# Mutations in a minibinder against a bacterial DUF86 domain-containing protein

The target was a bacterial DUF86 domain-containing protein: MTAFDRMLLAEKVAAVERHLSRVESRLPGEPAQFTPGTDSSDAVILHLWQAVQIVIDLALAACIHFKLGTPASYAEAFRLLADDGKLEKELAERLVLAAGFRNAVAHAYERLDMERVYRAARNGPADLRAFLGALAGKVRS

The starting minibinder was: SEAVFNALQQKDVNGLEAWVRGEKVSAEAHKRLLATIKEELKEAKAEIKRKGHATFLDIDIEDGLQILTSVASSMLKRIEAEDAQ

Predicted complex (target, then binder):
Amino acid sequence: MTAFDRMLLAEKVAAVERHLSRVESRLPGEPAQFTPGTDSSDAVILHLWQAVQIVIDLALAACIHFKLGTPASYAEAFRLLADDGKLEKELAERLVLAAGFRNAVAHAYERLDMERVYRAARNGPADLRAFLGALAGKVRS
Amino acid sequence: SEAVFNALQQKDVNGLEAWVRGEKVSAEAHKRLLATIKEELKEAKAEIKRKGHATFLDIDIEDGLQILTSVASSMLKRIEAEDAQ
């Protein structure tokens, strides 16, 4: 059951918003305060990763729902949605970058560039929320 | 995503959920959590090897377990450093 269920979508949207709220409440005001190996930095990274992963899962499910085929990659999922008019192309490309961040966290946690992570945590939530808003609007119609 | 948490919910993962919510956990509970995550990661890698390919779900589970291993290890180092005080 990878087709959209309205109640399942609402649950996933709420989960993303909870994670994003925790990112925003824990992110320090200055990038220099965002150092590796602290409770706040580990929490920010984990919550942001989870939010991005839920968005990726929703993108994969949306491709099936709109009958766009089975994407071969996370990047293709966002691009298929943009090509079908479900996302603006610039937003889709920024979400492709979010998938790159998610992979870097998974495979290179000990070597993360904390300035880049800080920028992803600062700027990424708006793009993730924009995705959710766009998807919810297209699924309801 | 939640698939990683669901795969772990049958184990002693209360420490990870408490940590995610900002709650404190003992070093012993945290060591059990880390050991559980590492065993699940080993099993996830073994499953992909037996299948000879990885689905998106397989990749999500392995990557999530790797991240949780990294986070739990970081927390344990801090807890042990505080206890050595």
């Amino acid at each position: 059951m990878t087709a959209f269920d309205r109640m399942l979508l609402a649950e996933k949207v709420a989960a993303v918003e909870r994670h994003l709220s925790r990112v925003e409440s824990r992110l320090p005001g200055e990038p220099a305060q965002f150092t590796p190996g602290t409770d706040s930095s580990d929490a920010v990274i984990l919550h942001l990763w989870q939010a991005v992963q839920i968005v990726i899962d929703l993108a994969l499910a949306a491709c099936i729902h709109f009958k766009l085929g089975t994407p071969a990659s996370y990047a293709e999922a966002f691009r298929l949605l943009a090509d079908d008019g479900k996302l603006e192309k610039e937003l889709a490309e920024r979400l492709v970058l979010a998938a790159g961040f998610r992979n870097a966290v998974a495979h290179a946690y000990e070597r993360l560039d904390m300035e880049r992570v800080y920028r992803a945590a600062r700027n990424g939530p708006a793009d993730l929320r924009a995705f959710l808003g766009a998807l919810a609007g297209k699924v309801r119609s | 995503s939640e698939a990683v948490f669901n795969a772990l919910q049958q184990k002693d993962v209360n420490g990870l959920e408490a940590w995610v919510r900002g709650e404190k956990v003992s070093a012993e509970a945290h060591k059990r959590l880390l050991a559980t995550i590492k065993e699940e990661l080993k099993e996830a890698k073994a499953e992909i090897k037996r299948k000879g390919h990885a689905t998106f779900l397989d990749i999500d589970i392995e990557d999530g377990l790797q991240i949780l291993t990294s986070v739990a290890s970081s927390m344990l180092k801090r807890i042990e450093a505080e206890d050595a005080q």

All structures and binding effects described here were computed, and only experiments could confirm them.

## Trial 1: D to K at position 63

Binder D63, on helix 3, formed a salt bridge with target R102 and a hydrogen bond with target H107. Its mutation to K was predicted to be damaging and was dropped. The variant could not be placed reliably on the target, probably because lysine put a positive charge beside the arginine.

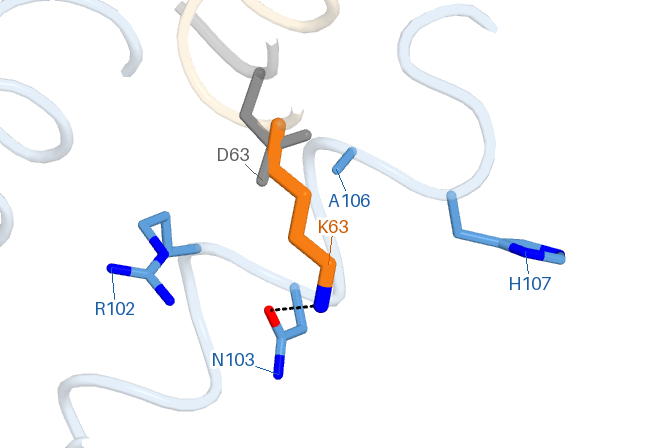
D (gray) to K (orange) at position 63, with target R102, A106 and H107 in blue. Throughout, dashed lines are the polar contacts of just the one model drawn; the text goes by what most predictions agree on, which may be fewer bonds.

## Trial 2: F to R at position 56

Binder F56, also on helix 3, lay against target L60 and the stretch from P71 to Y74. With R there, the design ranked far worse than the parent, which stayed. No dependable binding geometry emerged, suggesting that this largely nonpolar patch accommodated a long, charged side chain poorly.

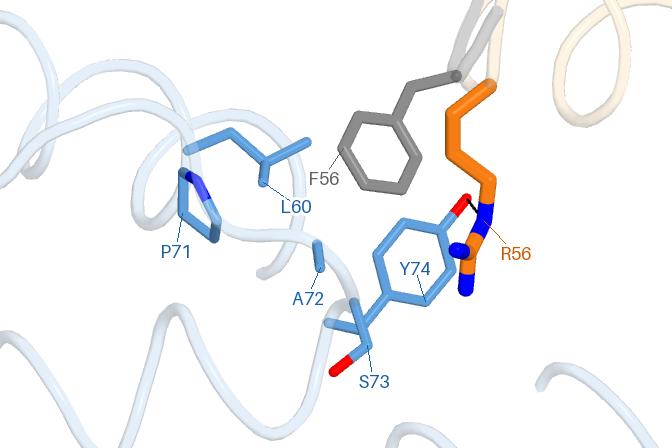
F to R at position 56, beside target L60 and P71 through Y74.

## Trial 3: F to L at position 56

The same phenylalanine, resting on the target patch around L60 and Y74, was next changed to L. This was predicted to be tolerated, and the parent was kept. Leucine reached only target A72 and S73, so the ring's broader coverage appeared dispensable.

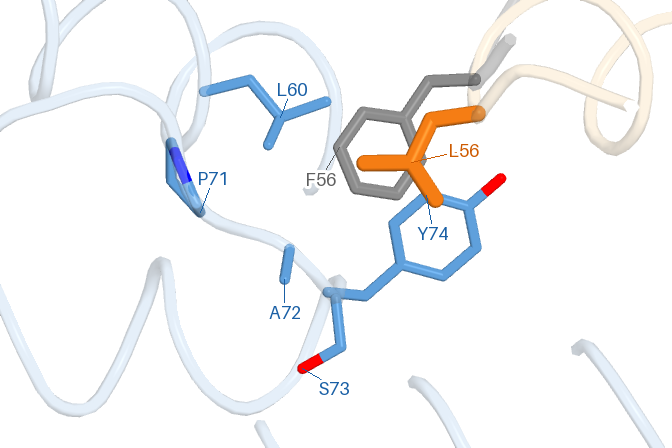
F to L at position 56, near target L60, A72, S73 and Y74.

## Trial 4: W to L at position 19

On helix 1, binder W19 leaned against target D42, A43 and L46. Replacing it with L was a predicted gain, and the variant became the parent. Leucine only grazed target L46, but binder D60 gained a backbone hydrogen bond with target R102, and binder L68 met target W49. Although some other contacts were lost, removing the bulky ring may have let the helices settle better.

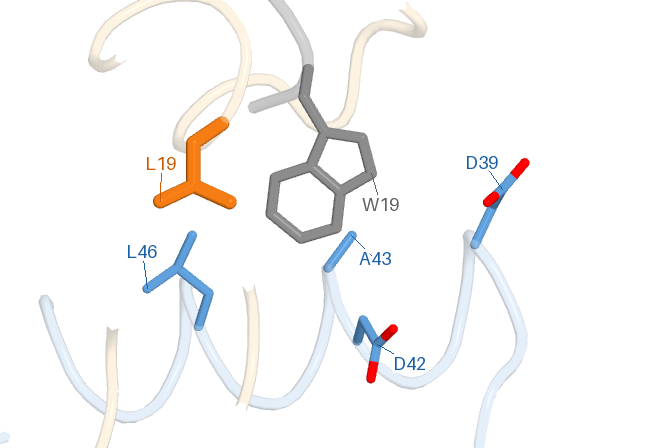
W to L at position 19, with target D39, D42, A43 and L46.

## Trial 5: D to Y at position 60

Binder D60, on helix 3, hydrogen-bonded to target Q53 and paired with target R102, while sitting near the like charge of target D57. Mutation to Y brought a large predicted loss and was not kept. The model found no convincing placement, perhaps because the ring was too large for this polar site.

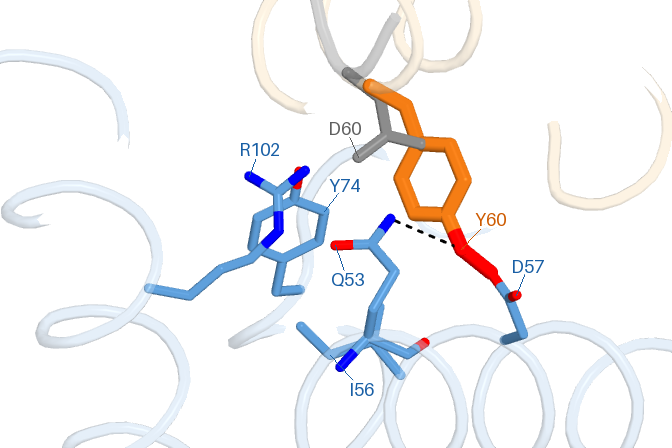
D to Y at position 60, among target Q53, D57, Y74 and R102.

## Trial 6: I to W at position 67

Binder I67, midway along helix 3, nestled against target W49, V105 and A106. Putting W there was expected to hurt badly, so the parent stood. The resulting complex was too uncertain to read contacts from, but tryptophan plausibly overfilled this hydrophobic site.

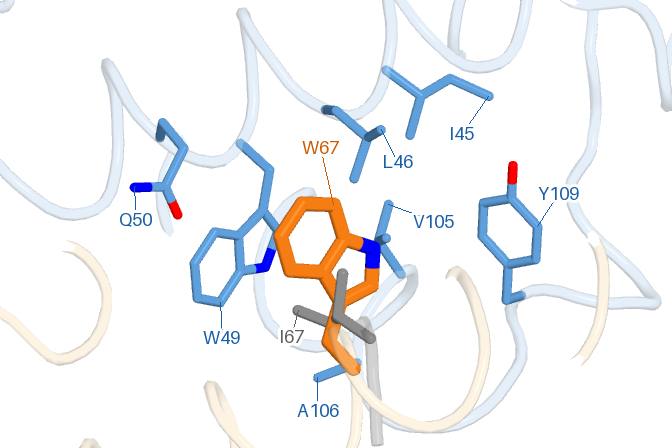
I to W at position 67, with target L46, W49, V105, A106 and Y109.

## Trial 7: F to L at position 5

Binder F5, early in helix 1, rested on target W49 and Q50. The L variant came out behind in the prediction and was set aside. Leucine lost the tryptophan and only brushed the glutamine, suggesting that the reach or flat face of the aromatic ring mattered.

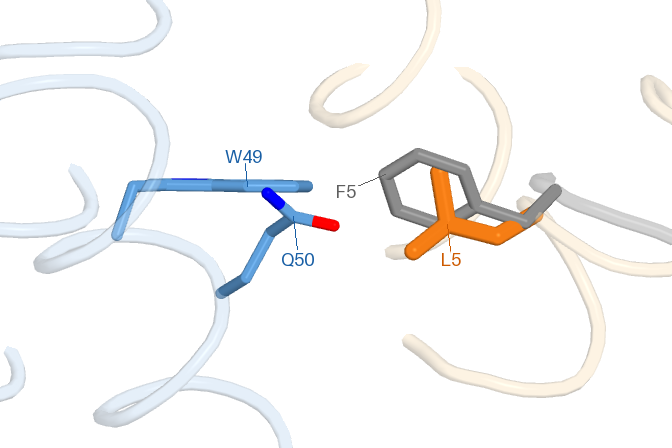
F to L at position 5, next to target W49 and Q50.

## Trial 8: I to L at position 67

Binder I67, in contact with target W49, V105 and A106, was this time changed to its isomer L. The mutation was predicted to be advantageous and was carried forward. On the target, leucine kept W49 and V105, gave up A106, and added L46 and Y109. Branching farther from the backbone probably suited the shape of the site.

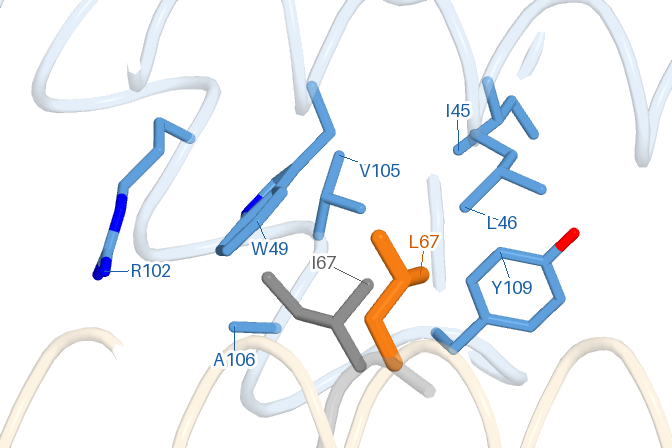
I to L at position 67, amid target L46, W49, V105, A106 and Y109.

## Trial 9: E to R at position 82

Binder E82, near the end of helix 3, had no persistent contact with the target. With R in its place the design ranked about level, and the parent was retained. Arginine formed a salt bridge with target D39, but binder S74 lost its hydrogen bond to target D42, which may have offset any benefit.

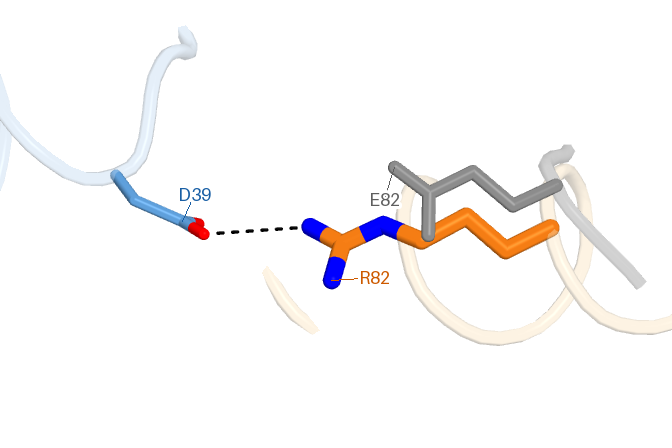
E to R at position 82, with target D39.

## Trial 10: D to V at position 12 and D to K at position 60

Two binder aspartates changed together. D12 on helix 1, with no lasting target contact, became V. D60 became K, having hydrogen-bonded to target Q53 and Y74 and bridged to target R102, close to target D57. The pair gave a large predicted gain and became the parent.

Binder K60 formed a salt bridge with target D57, turning a likely repulsion into an attraction. Binder V12 only skimmed target L46, but nearby binder Q9 gained a hydrogen bond to target Q50 and binder V13 met target L46. Either mutation, or both, could have been responsible.

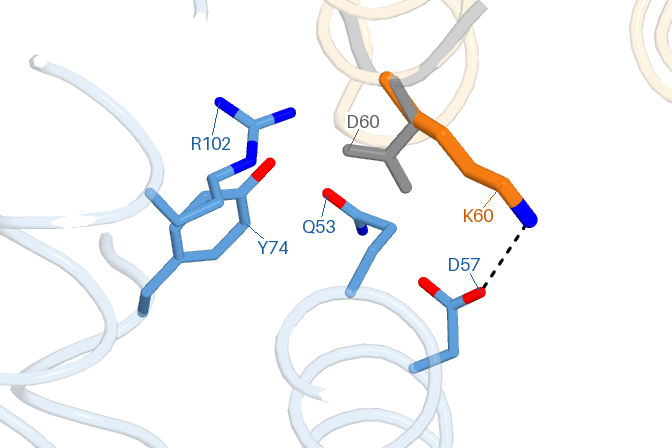
D to K at position 60, with target Q53, D57, Y74 and R102.

## Trial 11: K to T at position 60

Binder K60, lying along target Q53 and paired with target D57, was changed to T. The prediction showed little difference, and K stayed. Threonine gave up the salt bridge and hydrogen-bonded to target Q53. The bridge therefore seemed optional, and the preceding gain may have owed more to removing one or both aspartates.

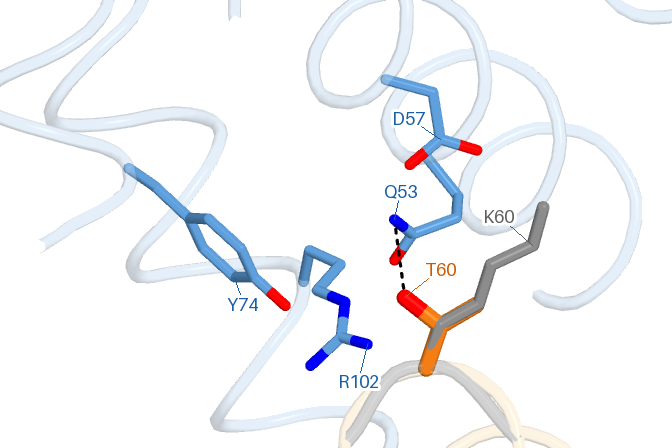
K to T at position 60, near target Q53, D57, Y74 and R102.

## Trial 12: L to F at position 16 and I to L at position 59

Binder L16 on helix 1, covering target D39, D42, A43 and L46, became F, while binder I59 on helix 3, at the fringe of target Y74 and R102, became L. Together they ranked worse and were dropped. Phenylalanine lost both target aspartates, whereas the light contacts at position 59 persisted. That hinted at a poorer fit at position 16, though neither mutation was tested alone.

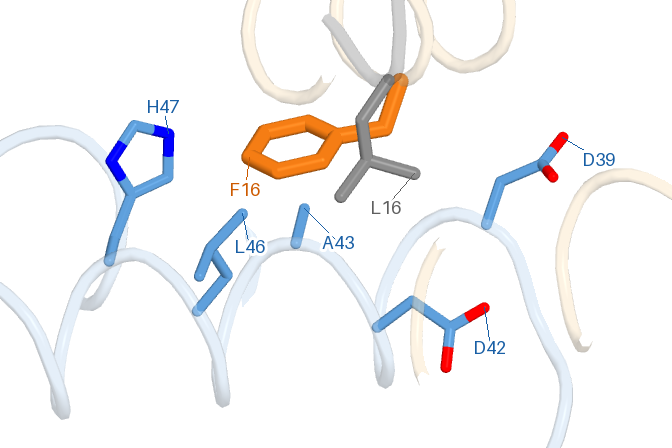
L to F at position 16, with target D39, D42, A43 and L46.

## Trial 13: R to L at position 78

Binder R78, late in helix 3, ran along target G37 to D39, hydrogen-bonding to the glycine backbone and forming salt bridges with target D39 and D42. Mutation to L was predicted to be severely damaging and was discarded. No trustworthy bound arrangement was found. Losing charge pairing with this acidic patch was a possible cause, though not necessarily the whole explanation.

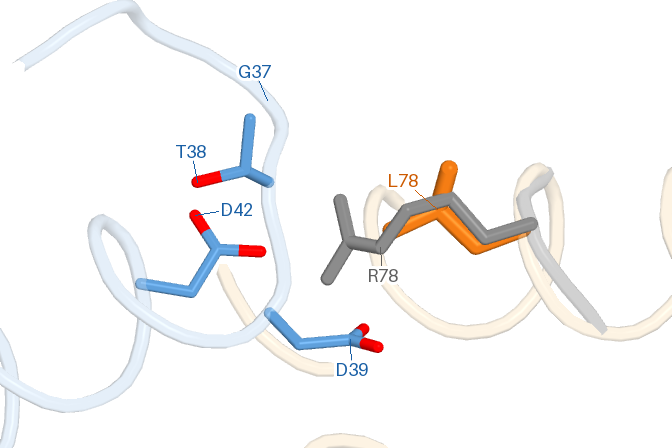
R to L at position 78, with the variant laid onto the parent's pose beside target G37, T38, D39 and D42.

## Trial 14: S to I at position 70

Binder S70, on helix 3, touched target Y109 and hydrogen-bonded to target E110. Changing it to I was expected neither to help nor to hurt, and the parent remained. Isoleucine lay against both loop residues, so added packing may have made up for lost hydrogen bonding.

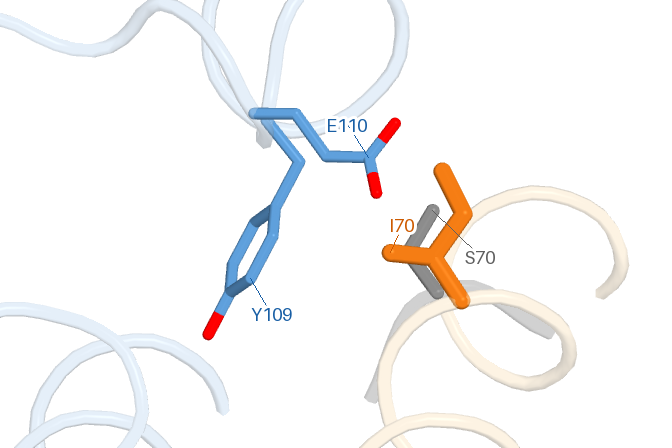
S to I at position 70, beside target Y109 and E110.

## Trial 15: I to L at position 59 and R to L at position 78

Leucine replaced both binder I59, loosely touching target Y74 and R102, and binder R78, the partner of target D39 and D42. The combination was predicted to be tolerated, without displacing the parent. Binder L78 rested on target T38 and D39 with no salt bridges, and binder L59 remained peripheral. The contacts did not explain why this pair fared so much better than the mutation at 78 alone, but those bridges were evidently not always required.

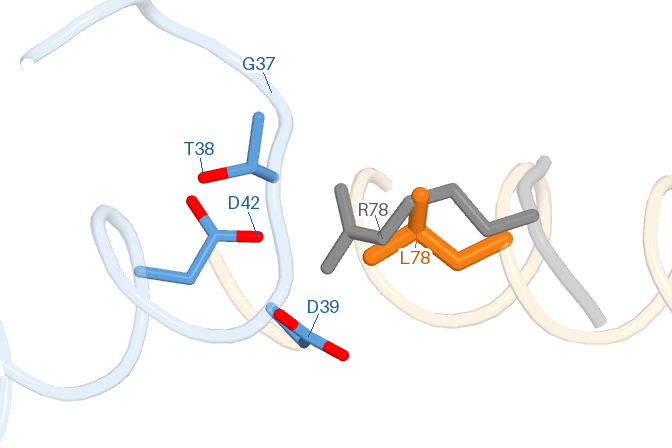
R to L at position 78, with target G37, T38, D39 and D42.

## Trial 16: F to K at position 5

Binder F5, which in this parent contacted only target W49, was mutated to K. The result was a predicted loss, so F stayed. Lysine found no stable partner, and contacts along helix 1 shifted, with binder Q9 losing target Q50 and binder V13 losing target L46. As with leucine here, the likely cost was removing the ring from the target's tryptophan.

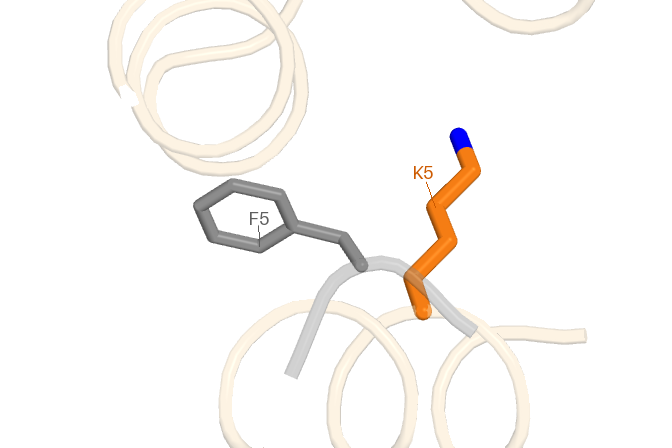
F to K at position 5, with the old binder laid onto the new pose and no target residue close enough to draw.

## Trial 17: L to A at position 67

Binder L67 sat among target L46, W49, V105 and Y109. Trimming it to A came out about even in the prediction, and L was kept. Alanine made only glancing contact with target W49, V105 and A106, while binder V71 picked up target L46, perhaps compensating. The site seemed to forgive a small side chain much more readily than an oversized one.

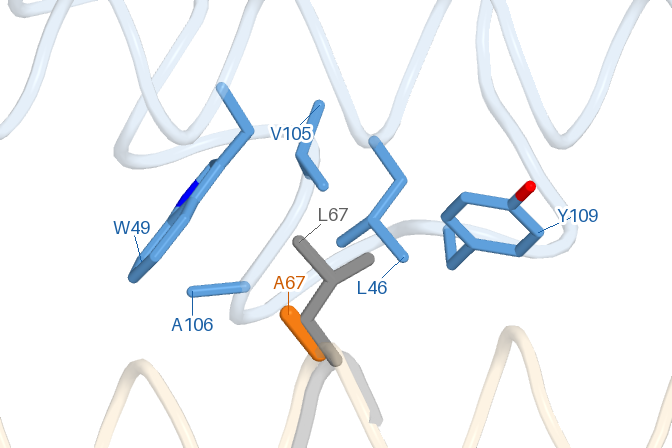
L to A at position 67, with target L46, W49, V105, A106 and Y109.

## Trial 18: E to H at position 17

Binder E17, on helix 1, formed salt bridges with target R22 and R26 and a hydrogen bond with target H47. The H variant ranked alongside the parent and was not adopted. Histidine kept the hydrogen bond and still touched target R22, suggesting that the lost salt bridges had contributed little overall.

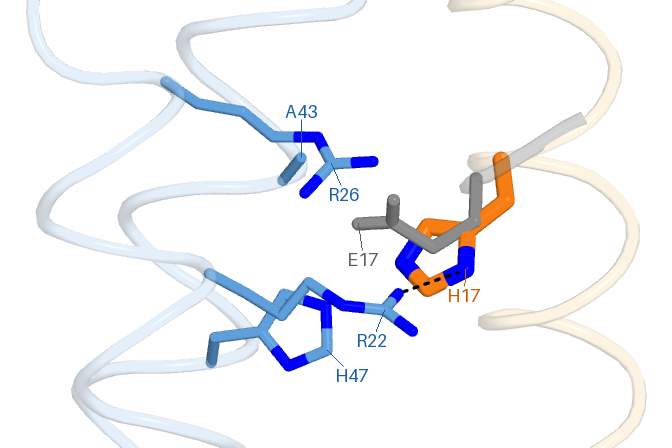
E to H at position 17, near target R22, R26 and H47.

## Trial 19: V to T at position 13 and F to H at position 56

Binder V13, against target L46, became T, and binder F56, against target L60, P71, S73 and Y74, became H. The pair was predicted to be neutral, leaving the parent unchanged. Threonine traded its nonpolar contact for a hydrogen bond to target Q50. Histidine retained most of the ring's contacts and hydrogen-bonded to the backbone of target P71. Both may have been even exchanges, although opposing effects could not be excluded.

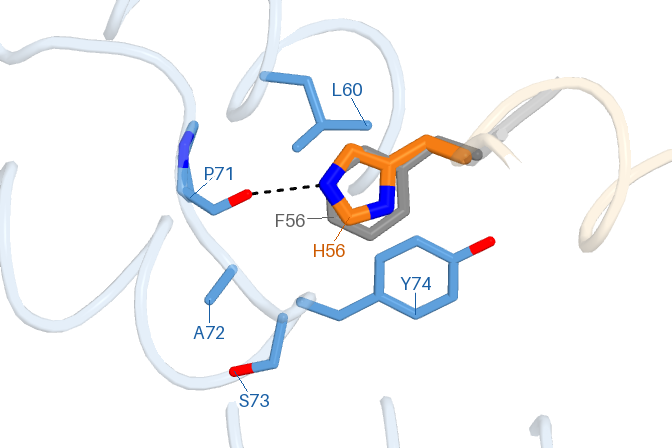
F to H at position 56, with target L60, P71, S73 and Y74.

## The best design and what the target favored

The best design came from trial 10 and ranked far better than the start in the prediction. It carried D to V at position 12, W to L at position 19, D to K at position 60 and I to L at position 67, and its interface was modelled with confidence.

Its sequence was: SEAVFNALQQKVVNGLEALVRGEKVSAEAHKRLLATIKEELKEAKAEIKRKGHATFLDIKIEDGLQLLTSVASSMLKRIEAEDAQ

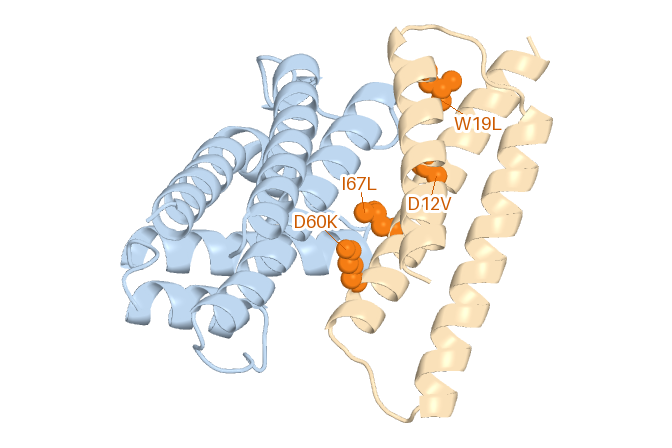
The final complex, with the target pale blue, the binder pale orange and the side chains that differ from the start as orange spheres.

Binder helices 1 and 3 carried the interface. On helix 1, the predictions favored an aromatic ring at position 5 against target W49, and leucine over tryptophan at 19. They also leaned toward valine at 12 and leucine at 16, although those positions changed only in paired mutations.

On helix 3, they favored aspartate at 63, facing target R102 and H107, and leucine at 67 against target L46, W49, V105 and Y109, with alanine tolerated. Position 56 accepted phenylalanine, leucine or, in a paired mutation, histidine. Position 60, near target D57, did best with a polar but nonacidic residue, lysine or threonine. Arginine at 78 was the safer choice opposite target D39 and D42, since leucine was tolerated there only alongside leucine at 59. The substitutions at 17, 70 and 82 made little difference.

The changes to avoid, as far as predicted binding went, were positive charge at binder positions 5, 56 and 63, and large aromatic side chains at 60 and 67.